The target is an Actinomycetes polyketide cyclase / dehydrase and lipid transport protein.

Target sequence: MSRLPHVWGATSDEVLRDYPADRLLDGRTTAMTRAVRVAAPRELSWRWLCQIAVAPYSYDLLDNRGRRSPRELTPGADELHVGKLMMIFRVTSYEPGHHWTGVTTPGAARLFGPVAVTYAAEPDGSDPTASRMVCRLVSEVDGRVARVRAPLLAWGDLVMMRKELLTLKQLAERDAERSRSPLA

Starting binder sequence: SEEEALFRFLLYLAFFQSILDLPERYISSDEGETPEEAFDAFDEKLKARFKEVTKEFGRDELFKKWFN

Backbone model:
């Protein structure tokens, strides 16, 4: 199941599944799949995946200038449109409640090479109280520079994306518990 | 500012040094260390390196925000 650094937390079905990011880049590419189970309804996981419009939710000291990623849902963050900035990605397509997909901005592409990403909120079997957050990331590996960059990108992405998904998971699960608690 | 740029540079250097150590740590485990155990060790090392850099620049409040 876990094939580091390219696969973390994802099921075999998720690794084999088609995601919109898979079709966005030309040439030789490599795919990375990260996933977590979230003890929260899919709709809540979706709203937290849209929070990437607001902050990185990873290592804030490093990638958010030390500012804390917001711990409450931001009104309007789940209002998507093509071209919306999601950290280093511009949205190319989305399906509300299900996924958003984007490609690196020109600036980010010069640093990391072209990268496409899909963030998806998916069912966890038939359990309506749980869901899965899945990130499919696809990067270009054409040429000598890209081939040298690829292992560093894969491990760097793994570390950053794992932290991000675990953070969003924690916040979604906290919100789900608050909804069940009379004191929330 | 030049101080802010140096601070950020040193944070990125600490991060990349921690990433470069991660494959070796995972491969050299004789006990069948799980990926999560390796990531916990990575997080502790990164935390220690970040604490050192933030302390050197008098930025302890930033460190406390993200690593409690």
């Amino acid at each position: 199941m876990s094939r580091l650094p390219h696969v973390w937390g994802a099921t075999s079905d998720e690794v084999l599944r088609d995601y919109p990011a898979d079709r966005l880049l030309d040439g030789r590419t490599t795919a990375m799949t990260r996933a977590v189970r979230v003890a929260a309804p899919r709709e809540l996981s979706w709203r937290w995946l849209c929070q990437i419009a607001v902050a990185p939710y990873s290592y804030d000291l490093l990638d958010n200038r030390g500012r804390r990623s917001p711990r409450e849902l931001t009104p309007g963050a789940d209002e998507l449109h093509v071209g919306k900035l999601m950290m280093i990605f511009r949205v190319t397509s989305y399906e509300p409640g299900h996924h958003w997909t984007g490609v690196t901005t020109p600036g980010a592409a010069r640093l990391f090479g072209p990268v496409a990403v899909t963030y998806a909120a998916e069912p966890d079997g038939s359990d309506p109280t749980a869901s899965r957050m899945v990130c499919r990331l696809v990067s270009e590996v054409d040429g000598r520079v890209a081939r040298v960059r690829a292992p560093l990108l894969a491990w760097g992405d793994l570390v950053m994306m794992r932290k991000e998904l675990l953070t969003l998971k924690q916040l979604a699960e906290r919100d789900a518990e608050r909804s069940r608690s009379p004191l929330a | 500012s030049e101080e802010e740029a140096l601070f950020r540079f040193l944070l990125y250097l600490a991060f990349f040094q921690s990433i470069l150590d991660l494959p070796e740590r995972y491969i050299s485990s004789d006990e069948g260390e799980t990926p999560e155990e390796a990531f916990d060790a990575f997080d502790e090392k990164l935390k220690a390196r970040f604490k050192e850099v933030t302390k050197e620049f008098g930025r302890d409040e930033l460190f406390k925000k993200w690593f409690n």

All structures and binding outcomes described here are predicted by computation, not measured in a laboratory.

## Step 1: F15→W

Problem: Is F15→W likely to improve, impair or maintain binding?

Solution: It likely impairs binding severely and is dropped. In the binder's first helix, F15 nestles among target residues Y59, L62, V159 and M160. With tryptophan there, the binder cannot be placed reliably on the target, which suggests that this hydrophobic pocket has no room for the larger double ring.

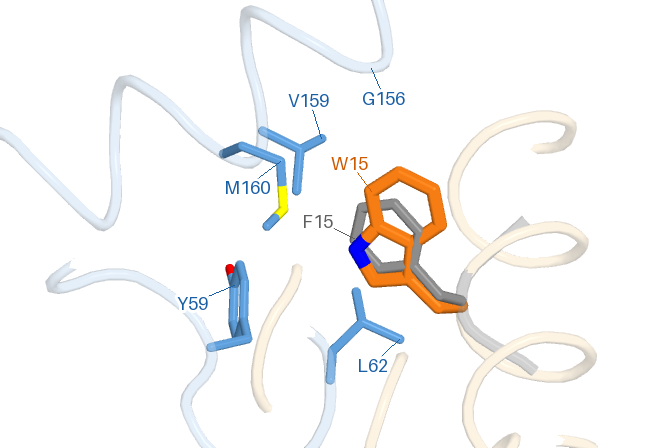
F15→W, with the old side chain gray, the new one orange, and target residues Y59, L62, G156, V159 and M160 blue. Dashes in these pictures mark polar contacts in a single prediction; the text counts only contacts that most of the models share.

## Step 2: F50→R

Problem: Would F50→R strengthen the binder's grip on the target?

Solution: No, the predicted grip is far weaker, so F50 stays. From the second helix, this phenylalanine rests against target L61 and L62, whereas the arginine variant has no convincing bound arrangement. Setting a charge against two leucines probably costs both hydrophobic contact and the charge's favorable interactions with water.

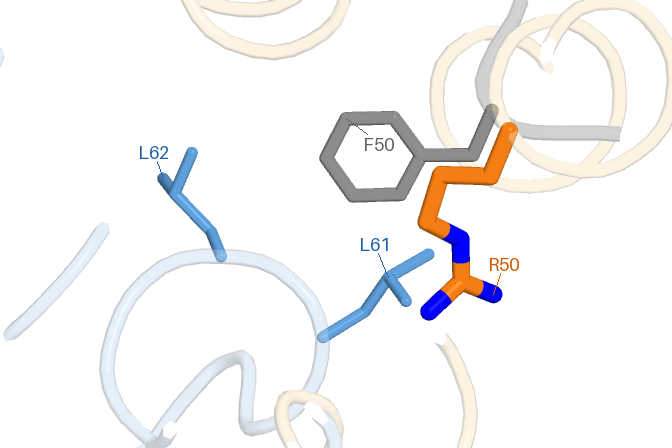
F50→R, overlaid on the parent's pose, beside target L61 and L62.

## Step 3: L22→V

Problem: Does the L22→V variant outperform the parent sequence, the best design so far, at binding?

Solution: No, it is predicted to underperform and is set aside. Binder L22, in the first helix, leans on target W155. With valine, the modelled binding position becomes uncertain, perhaps because the shorter side chain cannot reach the tryptophan ring as well.

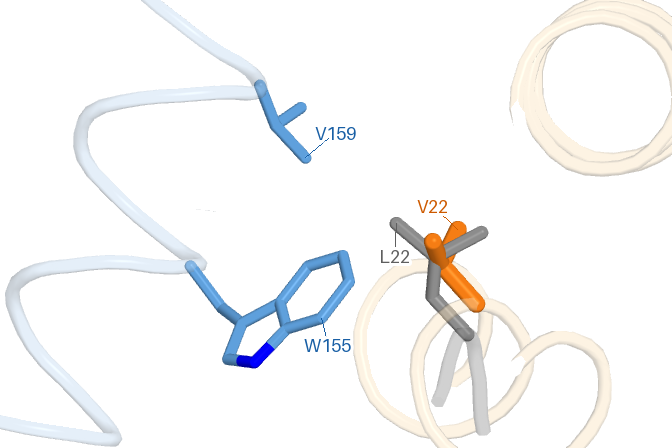
L22→V with target W155 and V159.

## Step 4: S28→K

Problem: Should S28→K improve, impair or maintain binding?

Solution: It likely maintains binding, and the parent sequence is unchanged. Neither serine nor lysine at this first-helix position touches the target consistently, so the added charge appears to have no partner there.

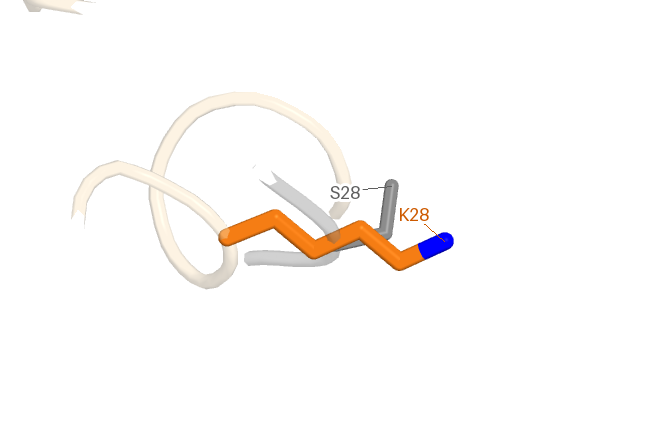
S28→K, with no target residue close enough to draw.

## Step 5: F15→A

Problem: Would F15→A tighten the binder's hold?

Solution: No, the hold is predicted to be much weaker, and F15 remains. Alanine removes the ring that meets target Y59, L62, V159 and M160, and no dependable complex emerges. Since tryptophan also fares badly, this pocket seems sensitive to size in both directions.

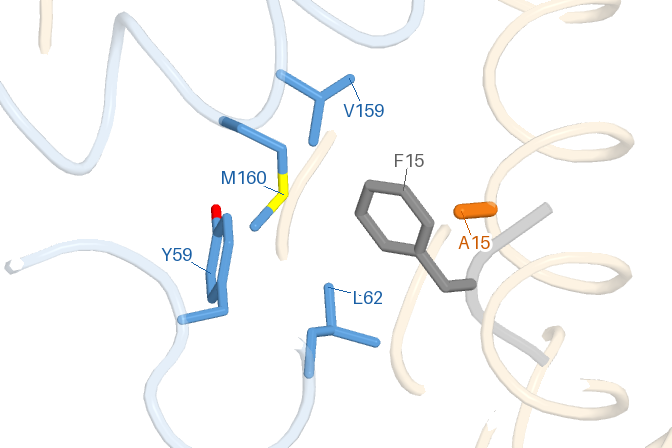
F15→A among target Y59, L62, V159 and M160.

## Step 6: W66→L

Problem: Does the W66→L variant bind better than the parent sequence?

Solution: Yes, it is predicted to bind better, and it becomes the parent sequence. In the binder's third helix, W66 lies against target D60, G66, R67 and R68. Leucine exchanges the R67 contact for one with L61 and keeps the rest.

Nearby, binder K65 gains a backbone hydrogen bond to target R68 and binder F67 reaches target L61, although binder P35 loses touch with target L4. The smaller side chain may let the third helix settle more snugly against this patch.

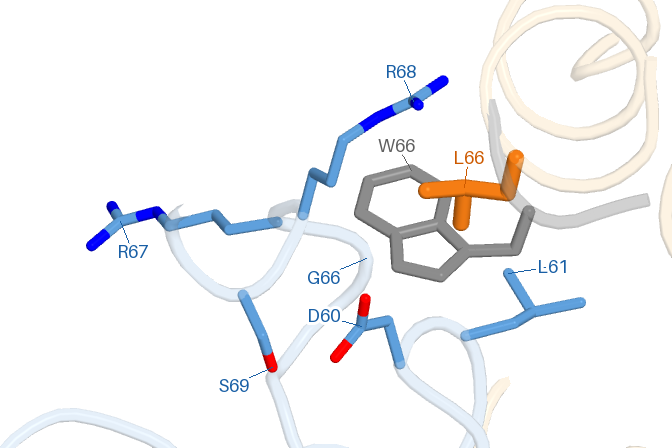
W66→L beside target D60, L61, G66, R67, R68 and S69.

## Step 7: F39→L

Problem: Is F39→L expected to improve, impair or maintain binding?

Solution: It likely improves binding and is carried forward. Binder F39, in the second helix, contacts target L158 and R162. Leucine keeps both and adds target L4.

Binder P35 also regains target L4 and binder I19 reaches target W155, while binder F15 loses target Y59. A compact, branched side chain may fit this space better than a flat ring, allowing closer contact with the target's N-terminal segment.

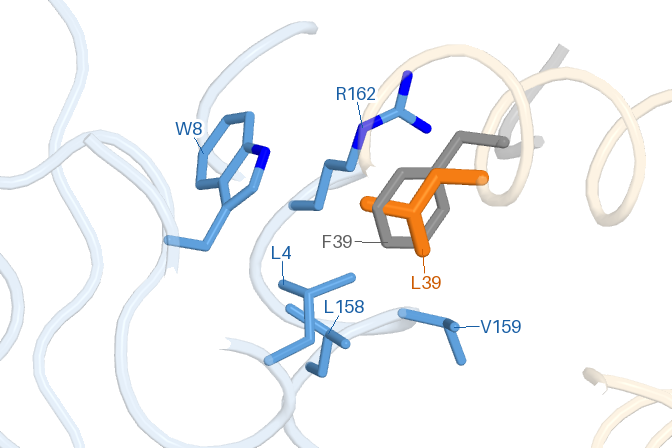
F39→L among target L4, W8, L158, V159 and R162.

## Step 8: L62→V

Problem: Would L62→V in the binder strengthen its grip?

Solution: No, predicted binding stays roughly where it was, so leucine is retained. This third-helix leucine sits against target L61 and G66, which the shorter valine only grazes. Those contacts apparently contribute little.

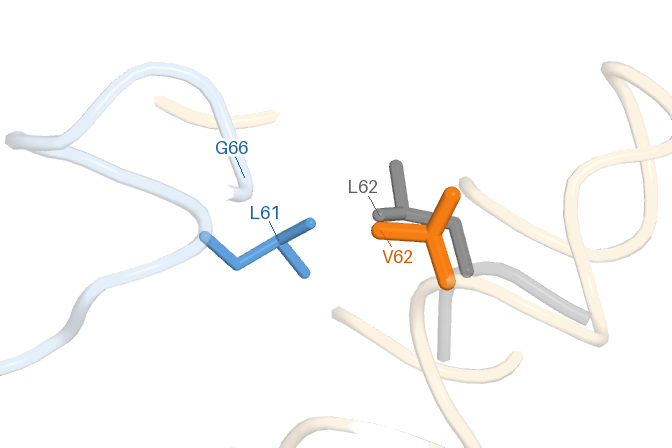
Binder L62→V beside target L61 and G66.

## Step 9: P23→V

Problem: Does the P23→V variant outperform the parent sequence at binding?

Solution: Yes, it is predicted to outperform, and the mutation joins the parent sequence. Binder P23 touches target W155 in the starting design but has no stable contact by this step. Valine does meet W155, and binder Y26 gains a hydrogen bond to the backbone of target L4, while binder I19 lets go of W155.

Proline cannot donate a backbone hydrogen bond and tends to distort helices. The benefit may therefore come from a more regular first helix as well as from the hydrophobic contact.

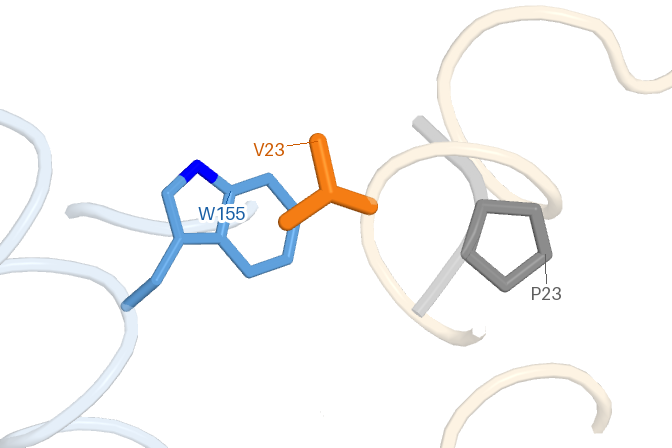
P23→V beside target W155.

## Step 10: F7→I

Problem: Is F7→I likely to improve, impair or maintain binding?

Solution: It likely maintains binding and is not adopted. Binder F7, early in the first helix, only brushes target L61, and isoleucine makes no lasting contact.

Elsewhere, binder F15 and F67 gain contact with target Y59, binder L66 reaches target R67, and binder R8 no longer sits near the like-charged target R65. Against this, binder L39 loses target L158 and binder D40 loses a salt bridge to target R162. These shifts may roughly cancel.

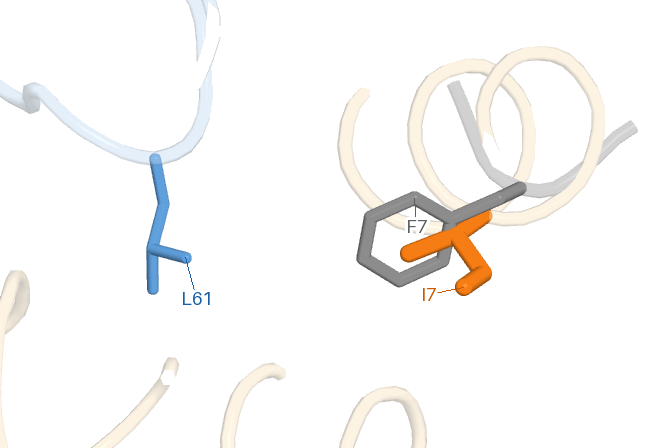
F7→I near target L61.

## Step 11: L11→H

Problem: Would L11→H give the binder a firmer grip?

Solution: No, it weakens the predicted grip and is discarded. Both residues contact target L61 from the first helix, but the more polar histidine is probably a poorer partner for a leucine.

Binder T54 also loses target L61, and binder P35 loses target S2 and L4. New contacts from binder E36 to target L4 and binder L39 to target W8 do not appear to compensate.

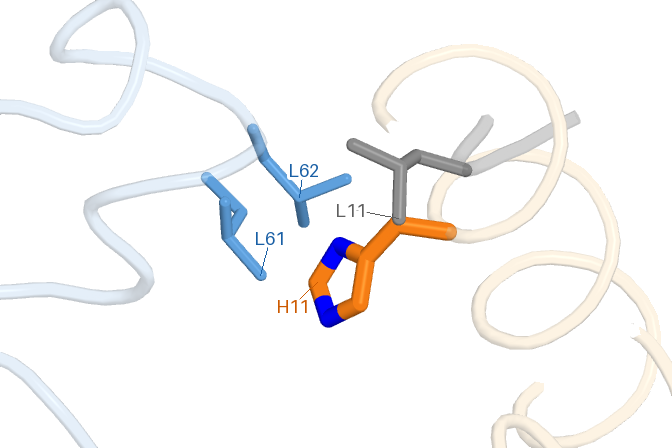
L11→H beside target L61 and L62.

## Step 12: D30→S

Problem: Does the D30→S variant surpass the parent sequence at binding?

Solution: No, they are predicted to perform alike, so D30 stays. Neither aspartate nor serine in this binder loop engages the target steadily. Binder F50 picks up a contact with target Y59, without evident benefit.

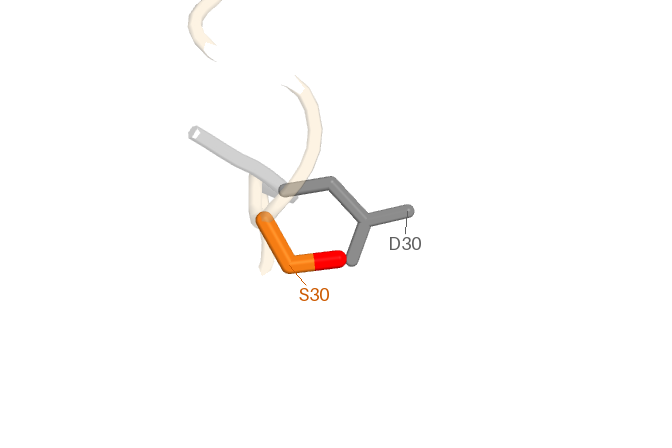
D30→S, with no target residue within drawing range.

## Step 13: S28→K

Problem: In the current parent sequence, should S28→K improve, impair or maintain binding?

Solution: It likely maintains binding and is again left out. As in step 4, neither side chain makes a persistent target contact, so the mutations adopted since then seem to have given this position no new role.

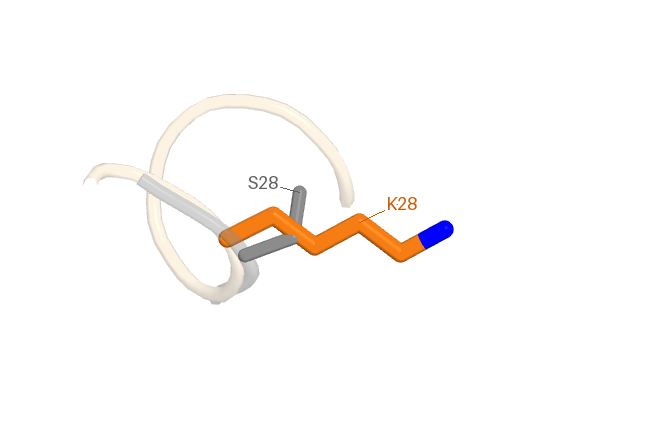
S28→K, with no target residue near enough to show.

## Step 14: L62→E

Problem: Would L62→E in the binder strengthen its hold?

Solution: No, computed binding is about the same, and the parent sequence stands. Leucine contacts target L61 and G66, while glutamate only skims L61. That both valine and a charged residue are tolerated suggests a position on the rim of the interface, where a side chain can turn toward water.

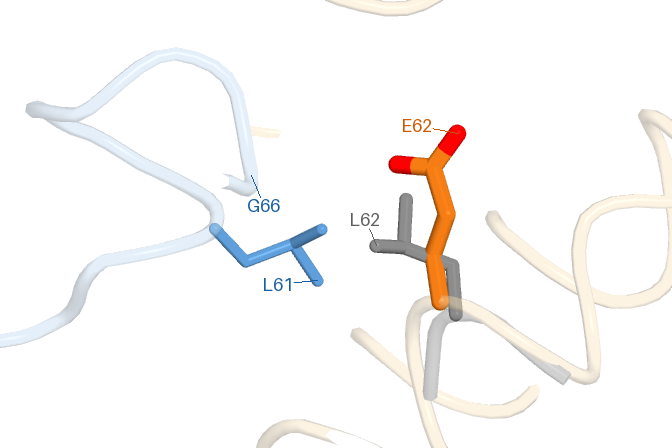
Binder L62→E with target L61 and G66.

## Step 15: L39→Y

Problem: Does the L39→Y variant outperform the parent sequence at binding?

Solution: No, it is predicted to underperform by a wide margin, so L39 is kept. Tyrosine still touches target L158 and R162 but meets W8 in place of L4. Binder P35 also loses target S2 and L4, and binder R8 leaves the vicinity of target R65.

Leucine beats both aromatic residues here, so a ring may crowd the site. Tyrosine's hydroxyl could add the cost of burying a polar group.

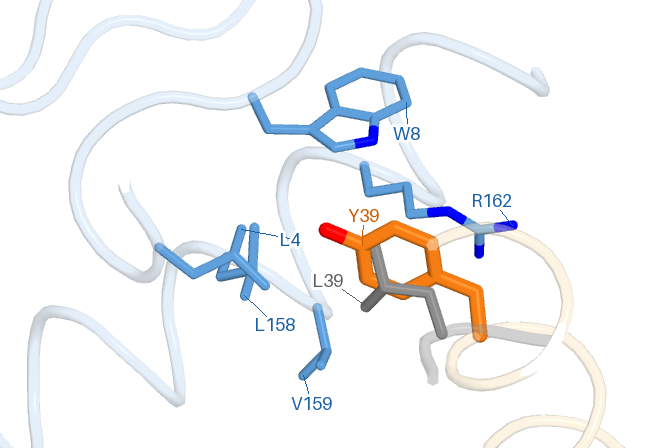
L39→Y among target L4, W8, L158, V159 and R162.

## Step 16: F16→L

Problem: Is F16→L expected to improve, impair or maintain binding?

Solution: It likely maintains binding and is not taken up. Although it adjoins binder F15, this position has no consistent target contact with either side chain. Successive helix residues point about 100 degrees apart, which probably explains why these neighbors differ so much in sensitivity.

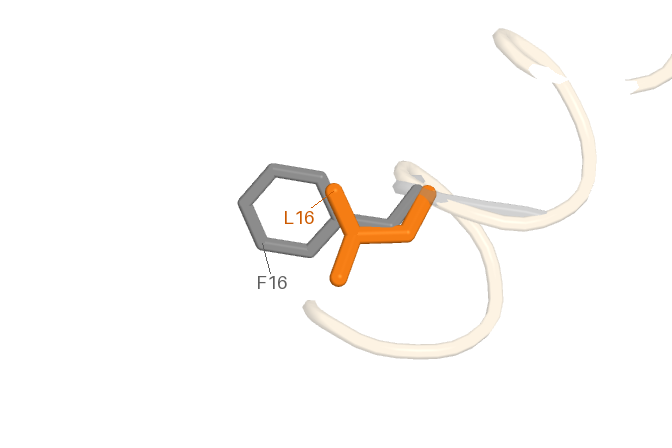
F16→L, with no target residue close enough to appear.

## What the target wants

The best design carries P23→V/F39→L/W66→L. It is predicted to bind far better than the starting design, and its interface is modelled with confidence.

Final binder sequence: SEEEALFRFLLYLAFFQSILDLVERYISSDEGETPEEALDAFDEKLKARFKEVTKEFGRDELFKKLFN

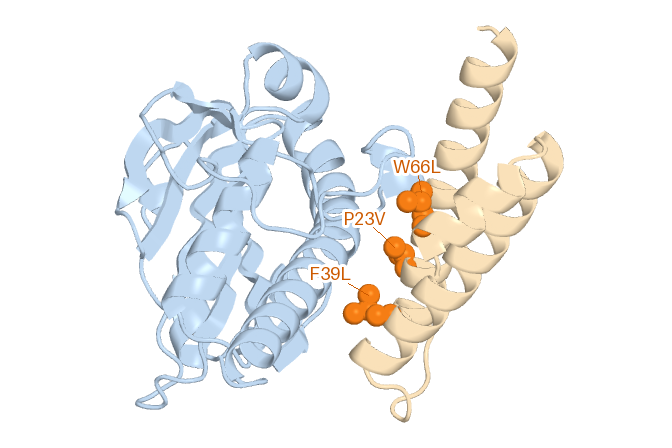
The whole final complex, with the target pale blue, the binder pale orange, and the side chains that differ from the start as orange spheres.

The predictions favor a hydrophobic binder face with closely matched side-chain sizes. Binder F15 fits against target L62, V159 and M160, while binder L11 and F50 cover the patch around target L61. Binder L22 and V23 meet target W155. Leucine is preferred to the aromatic residues tried at binder position 39, against target L4, L158 and R162, and at position 66, against target D60, L61, G66 and R68.

Polar contacts accompany this face, although no step tests them directly. Binder D40 and D43 form salt bridges with target R162, and binder Y12 and Y26 hydrogen-bond to the target backbone at L62 and L4, respectively. Binder positions 7, 16, 28, 30 and 62 tolerate the mutations tried.

On the binder, the predictions argue against enlarging or truncating F15, shortening L22, keeping proline at 23, and placing bulky rings at 39 or 66. They also favor keeping positions 11 and 50 hydrophobic, avoiding polar or charged side chains against the target's leucines there.